Designing a nanobody against an HPt domain-containing protein

The target is an HPt domain-containing protein from Erysipelotrichales: MMNVKECYEMFGGNYEEIMRLLMTEARVIKYLLKFRKDTCMQELTKALKEERYEDAFRYAHTLKGVSTNLMMERLVVSSCELTEALRHNETDVEDLYNNVKEDYDLIIEAIRCLEEE

The starting nanobody, numbered sequentially along its chain: EVQLLESGGGLVQPGGSLRLSCAASGRTLEFFDMAWFRQAPGKERELVSEITDPDYINYADSVKGRFTISRDNSKNTLYLQMNSLKPEDTAVYYCNAFVFEFFSTFGYWGQGTLVTVSS

Modelled complex:
């Protein structure tokens, strides 16, 4: 069974900072579960596939904001890079998107392992 | 904007009971994550018990079966019933109210109430 600290280590987050902010592991678990249920990543993927770049920018920016507040430092970096590319109207962003997806998938897998057993 | 006032602390013999209250003003506590923390002299503040909205309750192992957390939304008050008190329960007890939103956090602390368990 994975604990909250191991969960944050797995996805490249800052456990010490999220615990300083939220103060209890129950609170951290609550908001990780809310993150998993959020559809922002799915909508980002759909927007890019449908070439809706203004929508993609808004979803990437939202993902950056949420990841920042949850101390998901790897995802903060990758989502920031994608957000800035979209802000400057770059559309050849598949590599940046793949970095976001990799970091996001680590978080989702860590949350699933946190809940197992 | 939210103010928390603890009461109910005092001196009690081992095996005794106390009920702590945390009355809130300014806003309803119904939708906040609520907790009791304590800090003994020379030690770090530690979680005693919490209610996480919606009504998930947790206790530190050291107090399970002896302490009961509860909330009365009509009185906007959080309680901690402390039974079978031990000298190691001696500490200042703090009420904490917390809500986390995407871009904002709101955390409030009371001033604390002293509990002394001694012969």
């Amino acid at each position: 069974m994975m604990n909250v600290k191991e969960c944050y280590e797995m996805f490249g987050g800052n456990y010490e900072e999220i615990m300083r902010l939220l103060m209890t592991e129950a609170r951290v678990i609550k908001y990780l579960l809310k993150f998993r249920k959020d559809t922002c990543m799915q909508e980002l993927t759909k927007a890019l596939k449908e070439e809706r770049y203004e929508d993609a920018f808004r979803y990437a920016h939202t993902l950056k904001g949420v990841s920042t507040n949850l101390m998901m430092e790897r995802l903060v970096v990758s989502s920031c890079e994608l957000t800035e590319a979209l802000r400057h109207n770059e559309t050849d962003v598949e590599d940046l998107y793949n970095n976001v997806k990799e970091d996001y998938d680590l978080i989702i897998e860590a949350i699933r392992c946190l809940e197992e057993e | 904007e939210v103010q928390l006032l603890e009461s109910g602390g005092g001196l009690v013999q081992p095996g005794g009971s106390l009920r702590l209250s945390c009355a809130a003003s300014g806003r309803t506590l119904e939708f906040f994550d609520m907790a009791w923390f304590r800090q003994a002299p020379g030690k770090e503040r530690e979680l005693v018990s919490e209610i996480t909205d919606p009504d998930y309750i947790n206790y530190a192992d050291s107090v399970k079966g002896r302490f009961t957390i509860s909330r009365d939304n009509s009185k906007n008050t959080l309680y901690l019933q402390m039974n079978s008190l031990k000298p190691e329960d001696t500490a200042v007890y703090y009420c904490n109210a917390f809500v986390f939103e995407f871009f904002s956090t709101f955390g409030y602390w009371g001033q604390g109430t002293l509990v002394t368990v001694s012969s």

All structures and changes in binding here are predicted, not measured.

In the A35D/E50N/F100L/T105V design, predicted recognition of the target is far poorer than in the incumbent, the best design so far. Before mutation, the binder's Glu50 hydrogen-bonds to target Thr24, its Phe100 lies against target Leu22, Tyr31, Asn69 and Leu70, and its Thr105 meets target Leu21. The variant has no reliable pose, so no single mutation can be blamed.

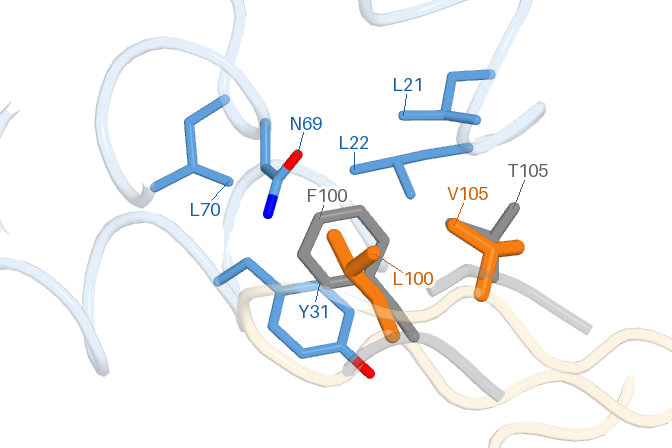
F100L/T105V near target Leu21, Leu22, Tyr31, Asn69 and Leu70, with old side chains gray, new ones orange and target residues blue. Only one of the repeated predictions is pictured each time, with dashes for its possible hydrogen bonds; the text goes by what most predictions agree on, which may be fewer bonds.

F100I/F102H is predicted to improve binding. In CDR3, the smaller Ile100 keeps the packing and backbone hydrogen bond with target Tyr31 but gives up phenylalanine's other contacts. His102, like its predecessor, only grazes target Asn69, while binder Asp33 gains packing against target Lys30. An aromatic ring at 100 seems dispensable, and this design becomes the incumbent.

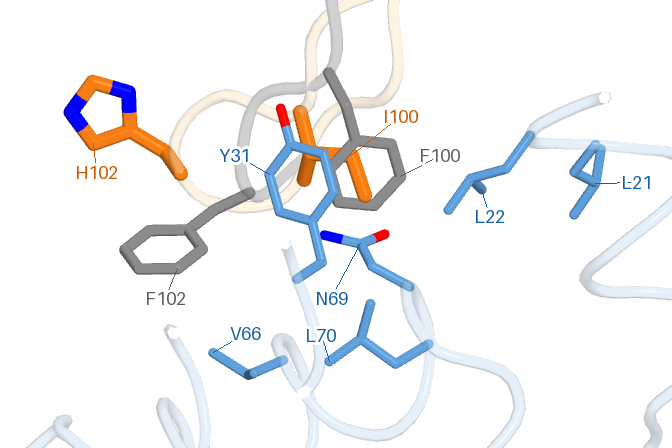
F100I/F102H near target Leu22, Tyr31, Asn69 and Leu70.

In the computational screen, T52Y/S104G is predicted to weaken binding greatly. In CDR2, Thr52 touches only target Lys30, whereas tyrosine also reaches Ala26 and Arg27 and hydrogen-bonds to Thr24. However, the binder loses Asp53's salt bridge to Lys30 and Phe103's backbone hydrogen bond to target Asn69. Those losses, or a CDR3 loosened by glycine, may outweigh the new contacts.

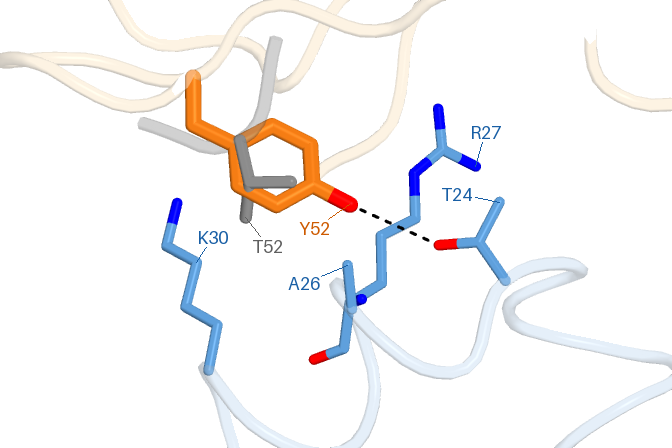
T52Y near target Thr24, Ala26, Arg27 and Lys30.

With E50D/D53T, modelled recognition is poorer. The binder's shorter Asp50 still hydrogen-bonds to target Thr24, but neutral Thr53 offers target Lys30 only a hydrogen bond in place of a salt bridge. Either the lost charge or the shorter reach could be responsible.

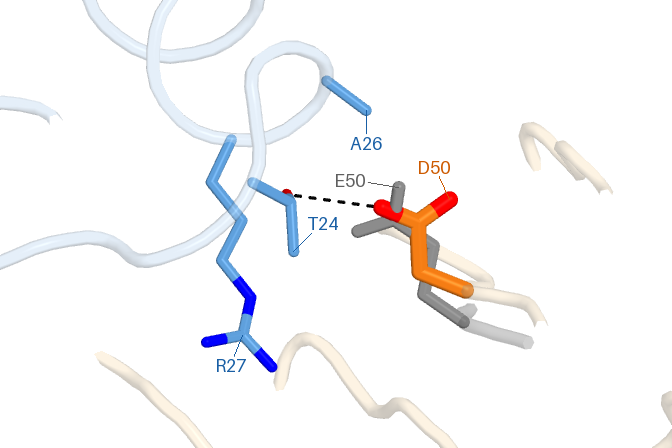
E50D near target Thr24, Ala26 and Arg27.

The short version for D33T/E50Y/N58D/F103S: much worse predicted binding. No dependable pose emerges. The mutations remove the CDR1 acid that pairs with target Lys30, the glutamate that bonds to target Thr24 and the CDR3 ring that rests on target Thr62 and Gly65. Binder Asn58 has no lasting contact to lose.

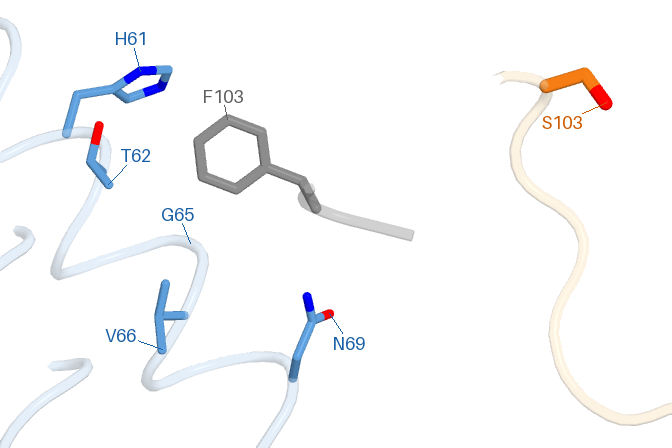
F103S, with the variant laid onto the earlier design's pose, near target Thr62, Gly65 and Asn69.

In the N96D/F98L design, predicted recognition falls below the incumbent's. Binder position 96 turns its hydrogen bond with target Arg27 into a salt bridge, while Leu98 keeps target Leu22 but loses the ring's contacts with Arg27 and Tyr31. The binder's Asp53 salt bridge and Phe103 backbone bond also disappear. A new charge pair does not guarantee a net gain.

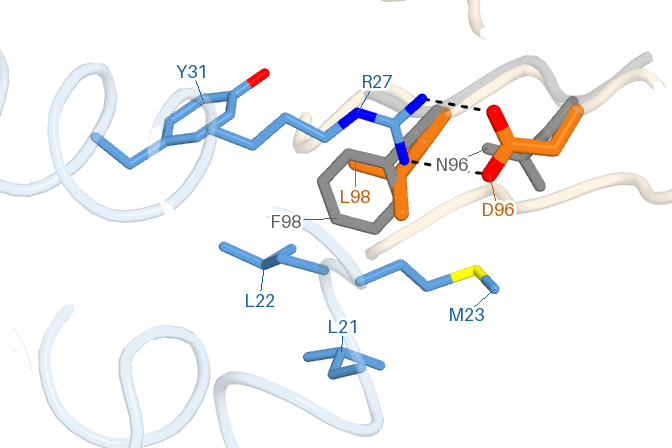
N96D/F98L near target Leu22, Arg27 and Tyr31.

F103W/G107D is expected to improve binding. In CDR3, tryptophan retains the contact with target Thr62 and the backbone bond to Asn69, and packs against Val66 instead of Gly65. Asp107 only brushes target Met23. The larger ring meeting a hydrophobic side chain is a plausible cause, though it is not tested alone. Both mutations are carried forward.

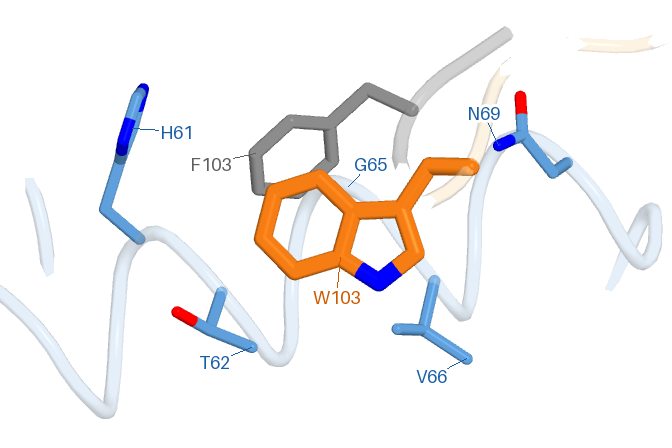
F103W near target Thr62, Gly65, Val66 and Asn69.

The screen predicts that E50D/I100K weakens binding sharply. Binder Asp50 again holds target Thr24. Lys100 lies against target Tyr31 and Asn69 but loses the backbone bond to Tyr31, and the binder's Asp33 and Trp103 lose hydrogen bonds too. A charge may be poorly accommodated beside this aromatic residue, although E50D could share the blame.

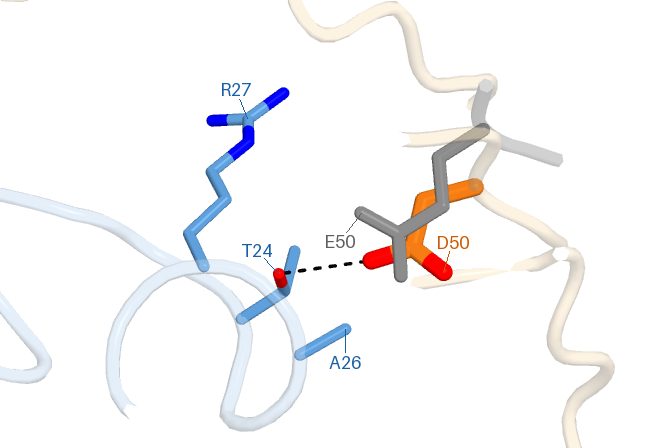
E50D beside target Thr24, Ala26 and Arg27.

With T52L/F98L/I100L/T105A, modelled recognition is better. Binder Leu52 extends beyond target Lys30 to Ala26 and Arg27, plausibly because it suits the nonpolar stems of the two basic residues. Leu98 keeps target Leu22 but releases Arg27, Leu100 packs against target Tyr31 without the backbone bond, and Ala105 picks up target Leu21. Elsewhere, binder Asp33 gains a backbone bond to Arg27, and Trp103 reaches target Phe35 and Asp38. The credit belongs to the set, which becomes the incumbent. Leucines at 98 and 100 are evidently acceptable in this company, despite appearing in earlier losing designs.

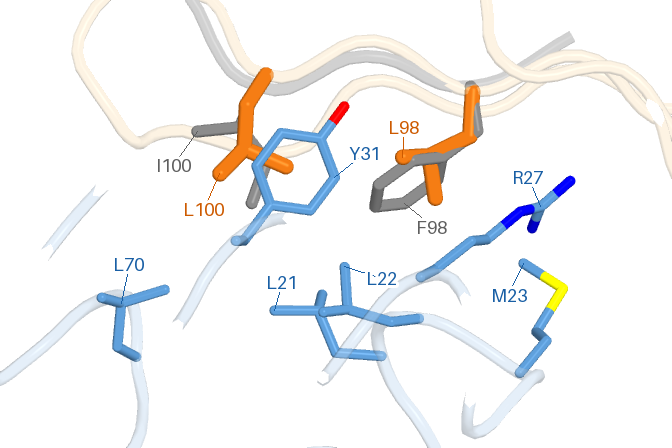
F98L/I100L near target Leu21, Leu22, Arg27 and Tyr31.

The short version for Y56F/V99I: likely no change in predicted binding. The binder's ring at 56 rests on target Ala26 with or without its hydroxyl, and neither side chain at 99 makes steady contact. The incumbent stays.

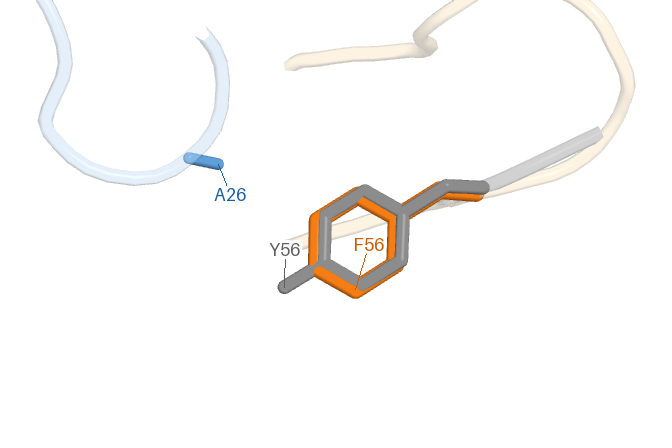
Y56F near target Ala26.

In the L52H/L100Q design, predicted recognition is far poorer than the incumbent's. Both binder leucines become polar, one from its place against target Ala26, Arg27 and Lys30, the other from beside Tyr31. Lost hydrophobic packing is a reasonable guess, but there is no trustworthy pose to inspect.

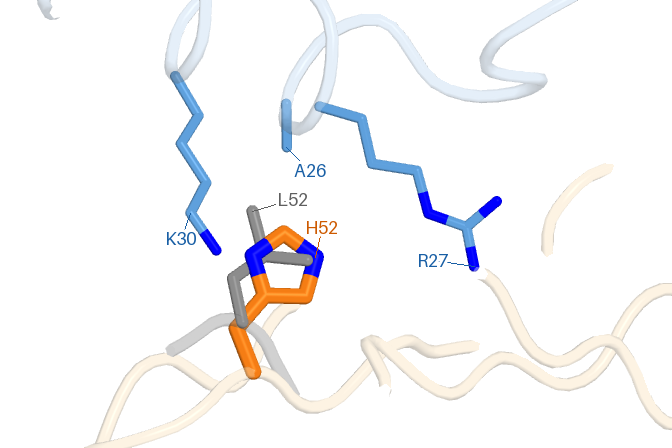
L52H near target Ala26, Arg27 and Lys30.

D53G/L100N is predicted to weaken binding. Binder Asn100 adds a hydrogen bond to target Tyr31, but binder Asp33 loses its own bond to that residue, and Gly53 no longer holds target Lys30 through a backbone bond. The new polar contact may simply replace an old one while the hold on Lys30 loosens.

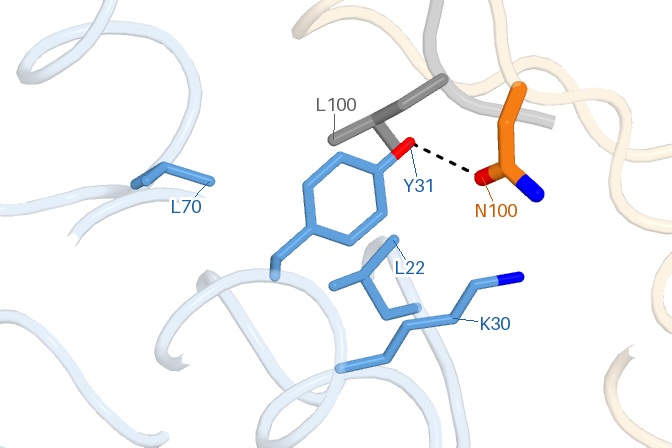
L100N near target Leu22, Lys30, Tyr31 and Leu70.

In the screen, D33N/L100P brings a large predicted loss of binding. Asparagine removes the binder's charge opposite target Lys30, and proline restricts the CDR3 backbone beside target Tyr31. Either could be disruptive, and the model finds no convincing pose.

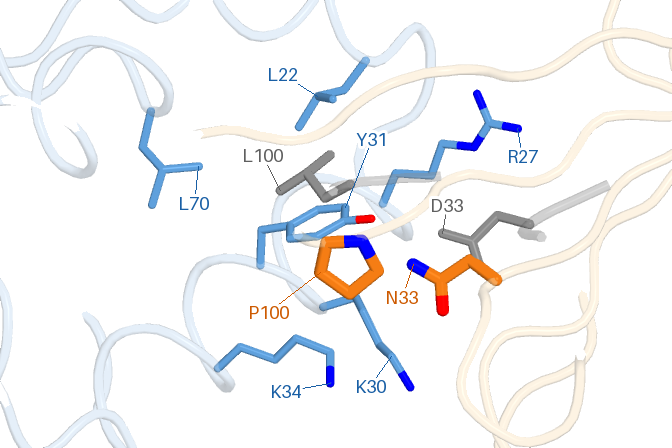
D33N/L100P near target Arg27, Lys30 and Tyr31.

With L52W/W103L, modelled recognition is poorer. Binder Trp52 covers the same target residues as leucine. At 103, however, the incumbent's tryptophan packs against target Lys34, Phe35, Asp38, Val66 and Leu70 and makes a backbone bond to Asn69, whereas leucine merely skims His61, Thr62, Gly65 and Asn69. This suggests that the site needs a broad ring.

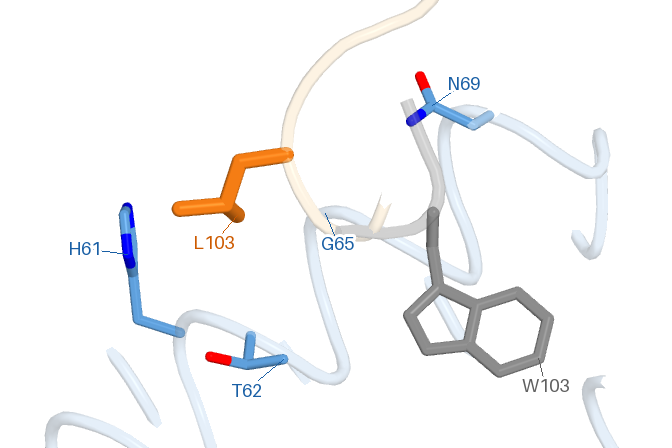
W103L, with the old binder laid onto the new pose, near target His61, Thr62, Gly65 and Asn69.

The short version for D53E/Y56T: predicted binding stays about the same. Binder Glu53 preserves both the negative charge and the backbone bond to target Lys30. Thr56 lets go of target Ala26, so that contact appears to matter little. Neither mutation is kept.

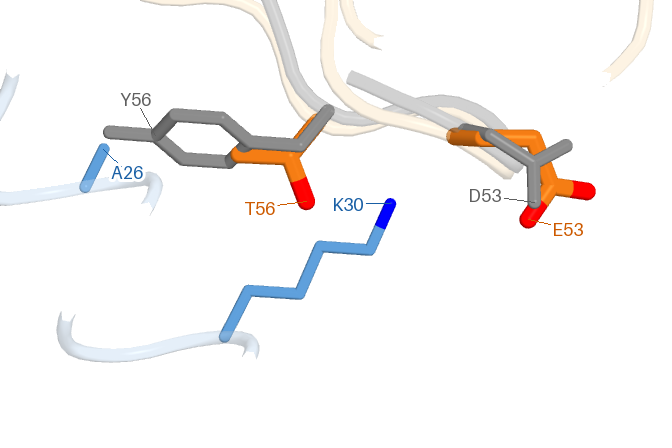
D53E/Y56T near target Ala26 and Lys30.

In the L52W/V99A design, predicted recognition roughly equals the incumbent's. Binder Trp52 again lies on target Ala26, Arg27 and Lys30, Ala99 scarcely reaches target Tyr31, and binder Asp53 loses its backbone bond without evident cost. The incumbent stays, but this tolerance for bulk at 52 points to W103L as the main liability in L52W/W103L.

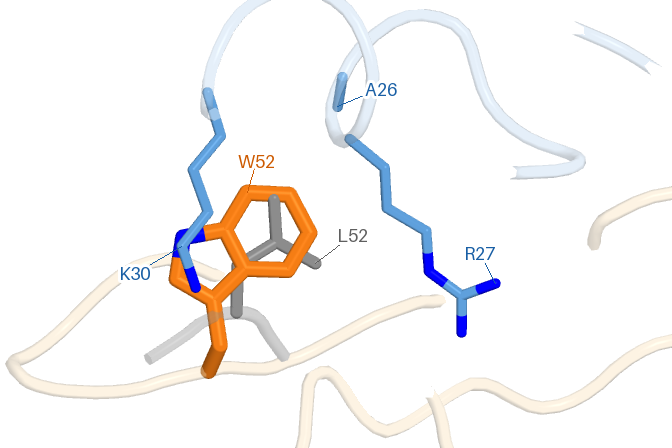
L52W near target Ala26, Arg27 and Lys30.

D33Y/D107G is expected to weaken binding greatly. Binder Tyr33 packs against target Arg27 and Lys30 but loses aspartate's salt bridge to Lys30 and hydrogen bond to Tyr31, while Gly107 gives up target Met23. Binder Asp53 takes over the pairing with Lys30, apparently without making up for these losses.

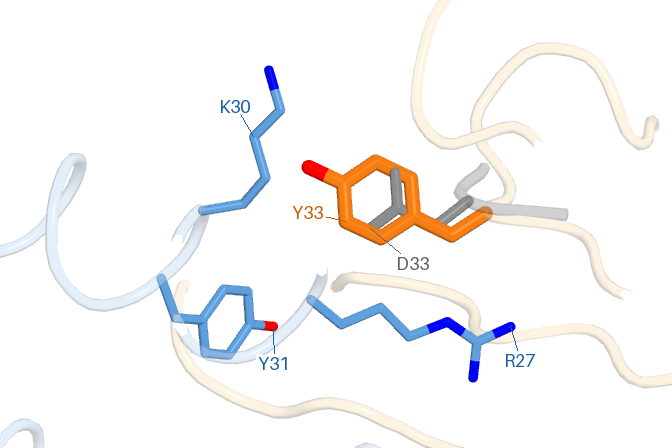
D33Y near target Arg27, Lys30 and Tyr31.

The screen predicts much weaker binding for L52M/L98E. Binder Met52 keeps leucine's partners, and Glu98 even adds a salt bridge to target Arg27, so the contacts alone do not explain the result. One possibility is that holding a carboxylate against hydrophobic target Leu22 costs more than the charge pair repays.

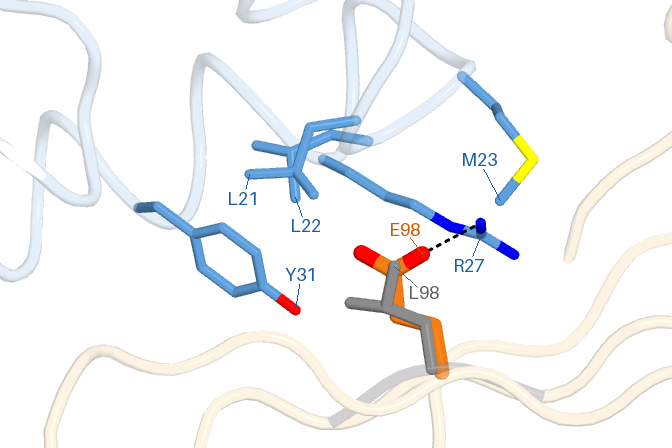
L98E near target Leu21, Leu22 and Arg27.

The best design overall carries T52L/F98L/F100L/F102H/F103W/T105A/G107D relative to the start. It has a confidently modelled interface and is predicted to bind far better than the starting nanobody.

Its sequence is: EVQLLESGGGLVQPGGSLRLSCAASGRTLEFFDMAWFRQAPGKERELVSEILDPDYINYADSVKGRFTISRDNSKNTLYLQMNSLKPEDTAVYYCNALVLEHWSAFDYWGQGTLVTVSS

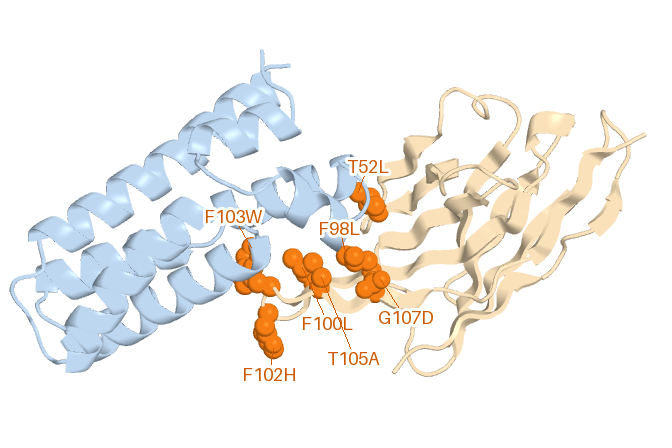
The final complex, with the target pale blue, the binder pale orange and side chains that differ from the start as orange spheres.

For this target, the predictions favor acids on the binder at 33, to engage target Lys30 and Tyr31, and at 53, where aspartate or glutamate serves. They favor keeping binder Glu50 opposite target Thr24 and neutral Asn96 opposite Arg27. Around these polar contacts they favor hydrophobic side chains: leucine at 52 over target Ala26, Arg27 and Lys30, leucine at 98 against Leu22, leucine or isoleucine at 100 against Tyr31, and tryptophan at 103 against Phe35, Val66 and Leu70. Binder Ala105, Asp107 and Trp109 add contacts with target Leu21 and Met23, while positions 56 and 99 look permissive.

The predictions disfavor replacing the binder's Asp33 or Glu50, shrinking its ring at 103, placing polar residues or proline at 100, and adding acids at 96 or 98 to pair with target Arg27. Because every design combines mutations, each of these preferences is an inference.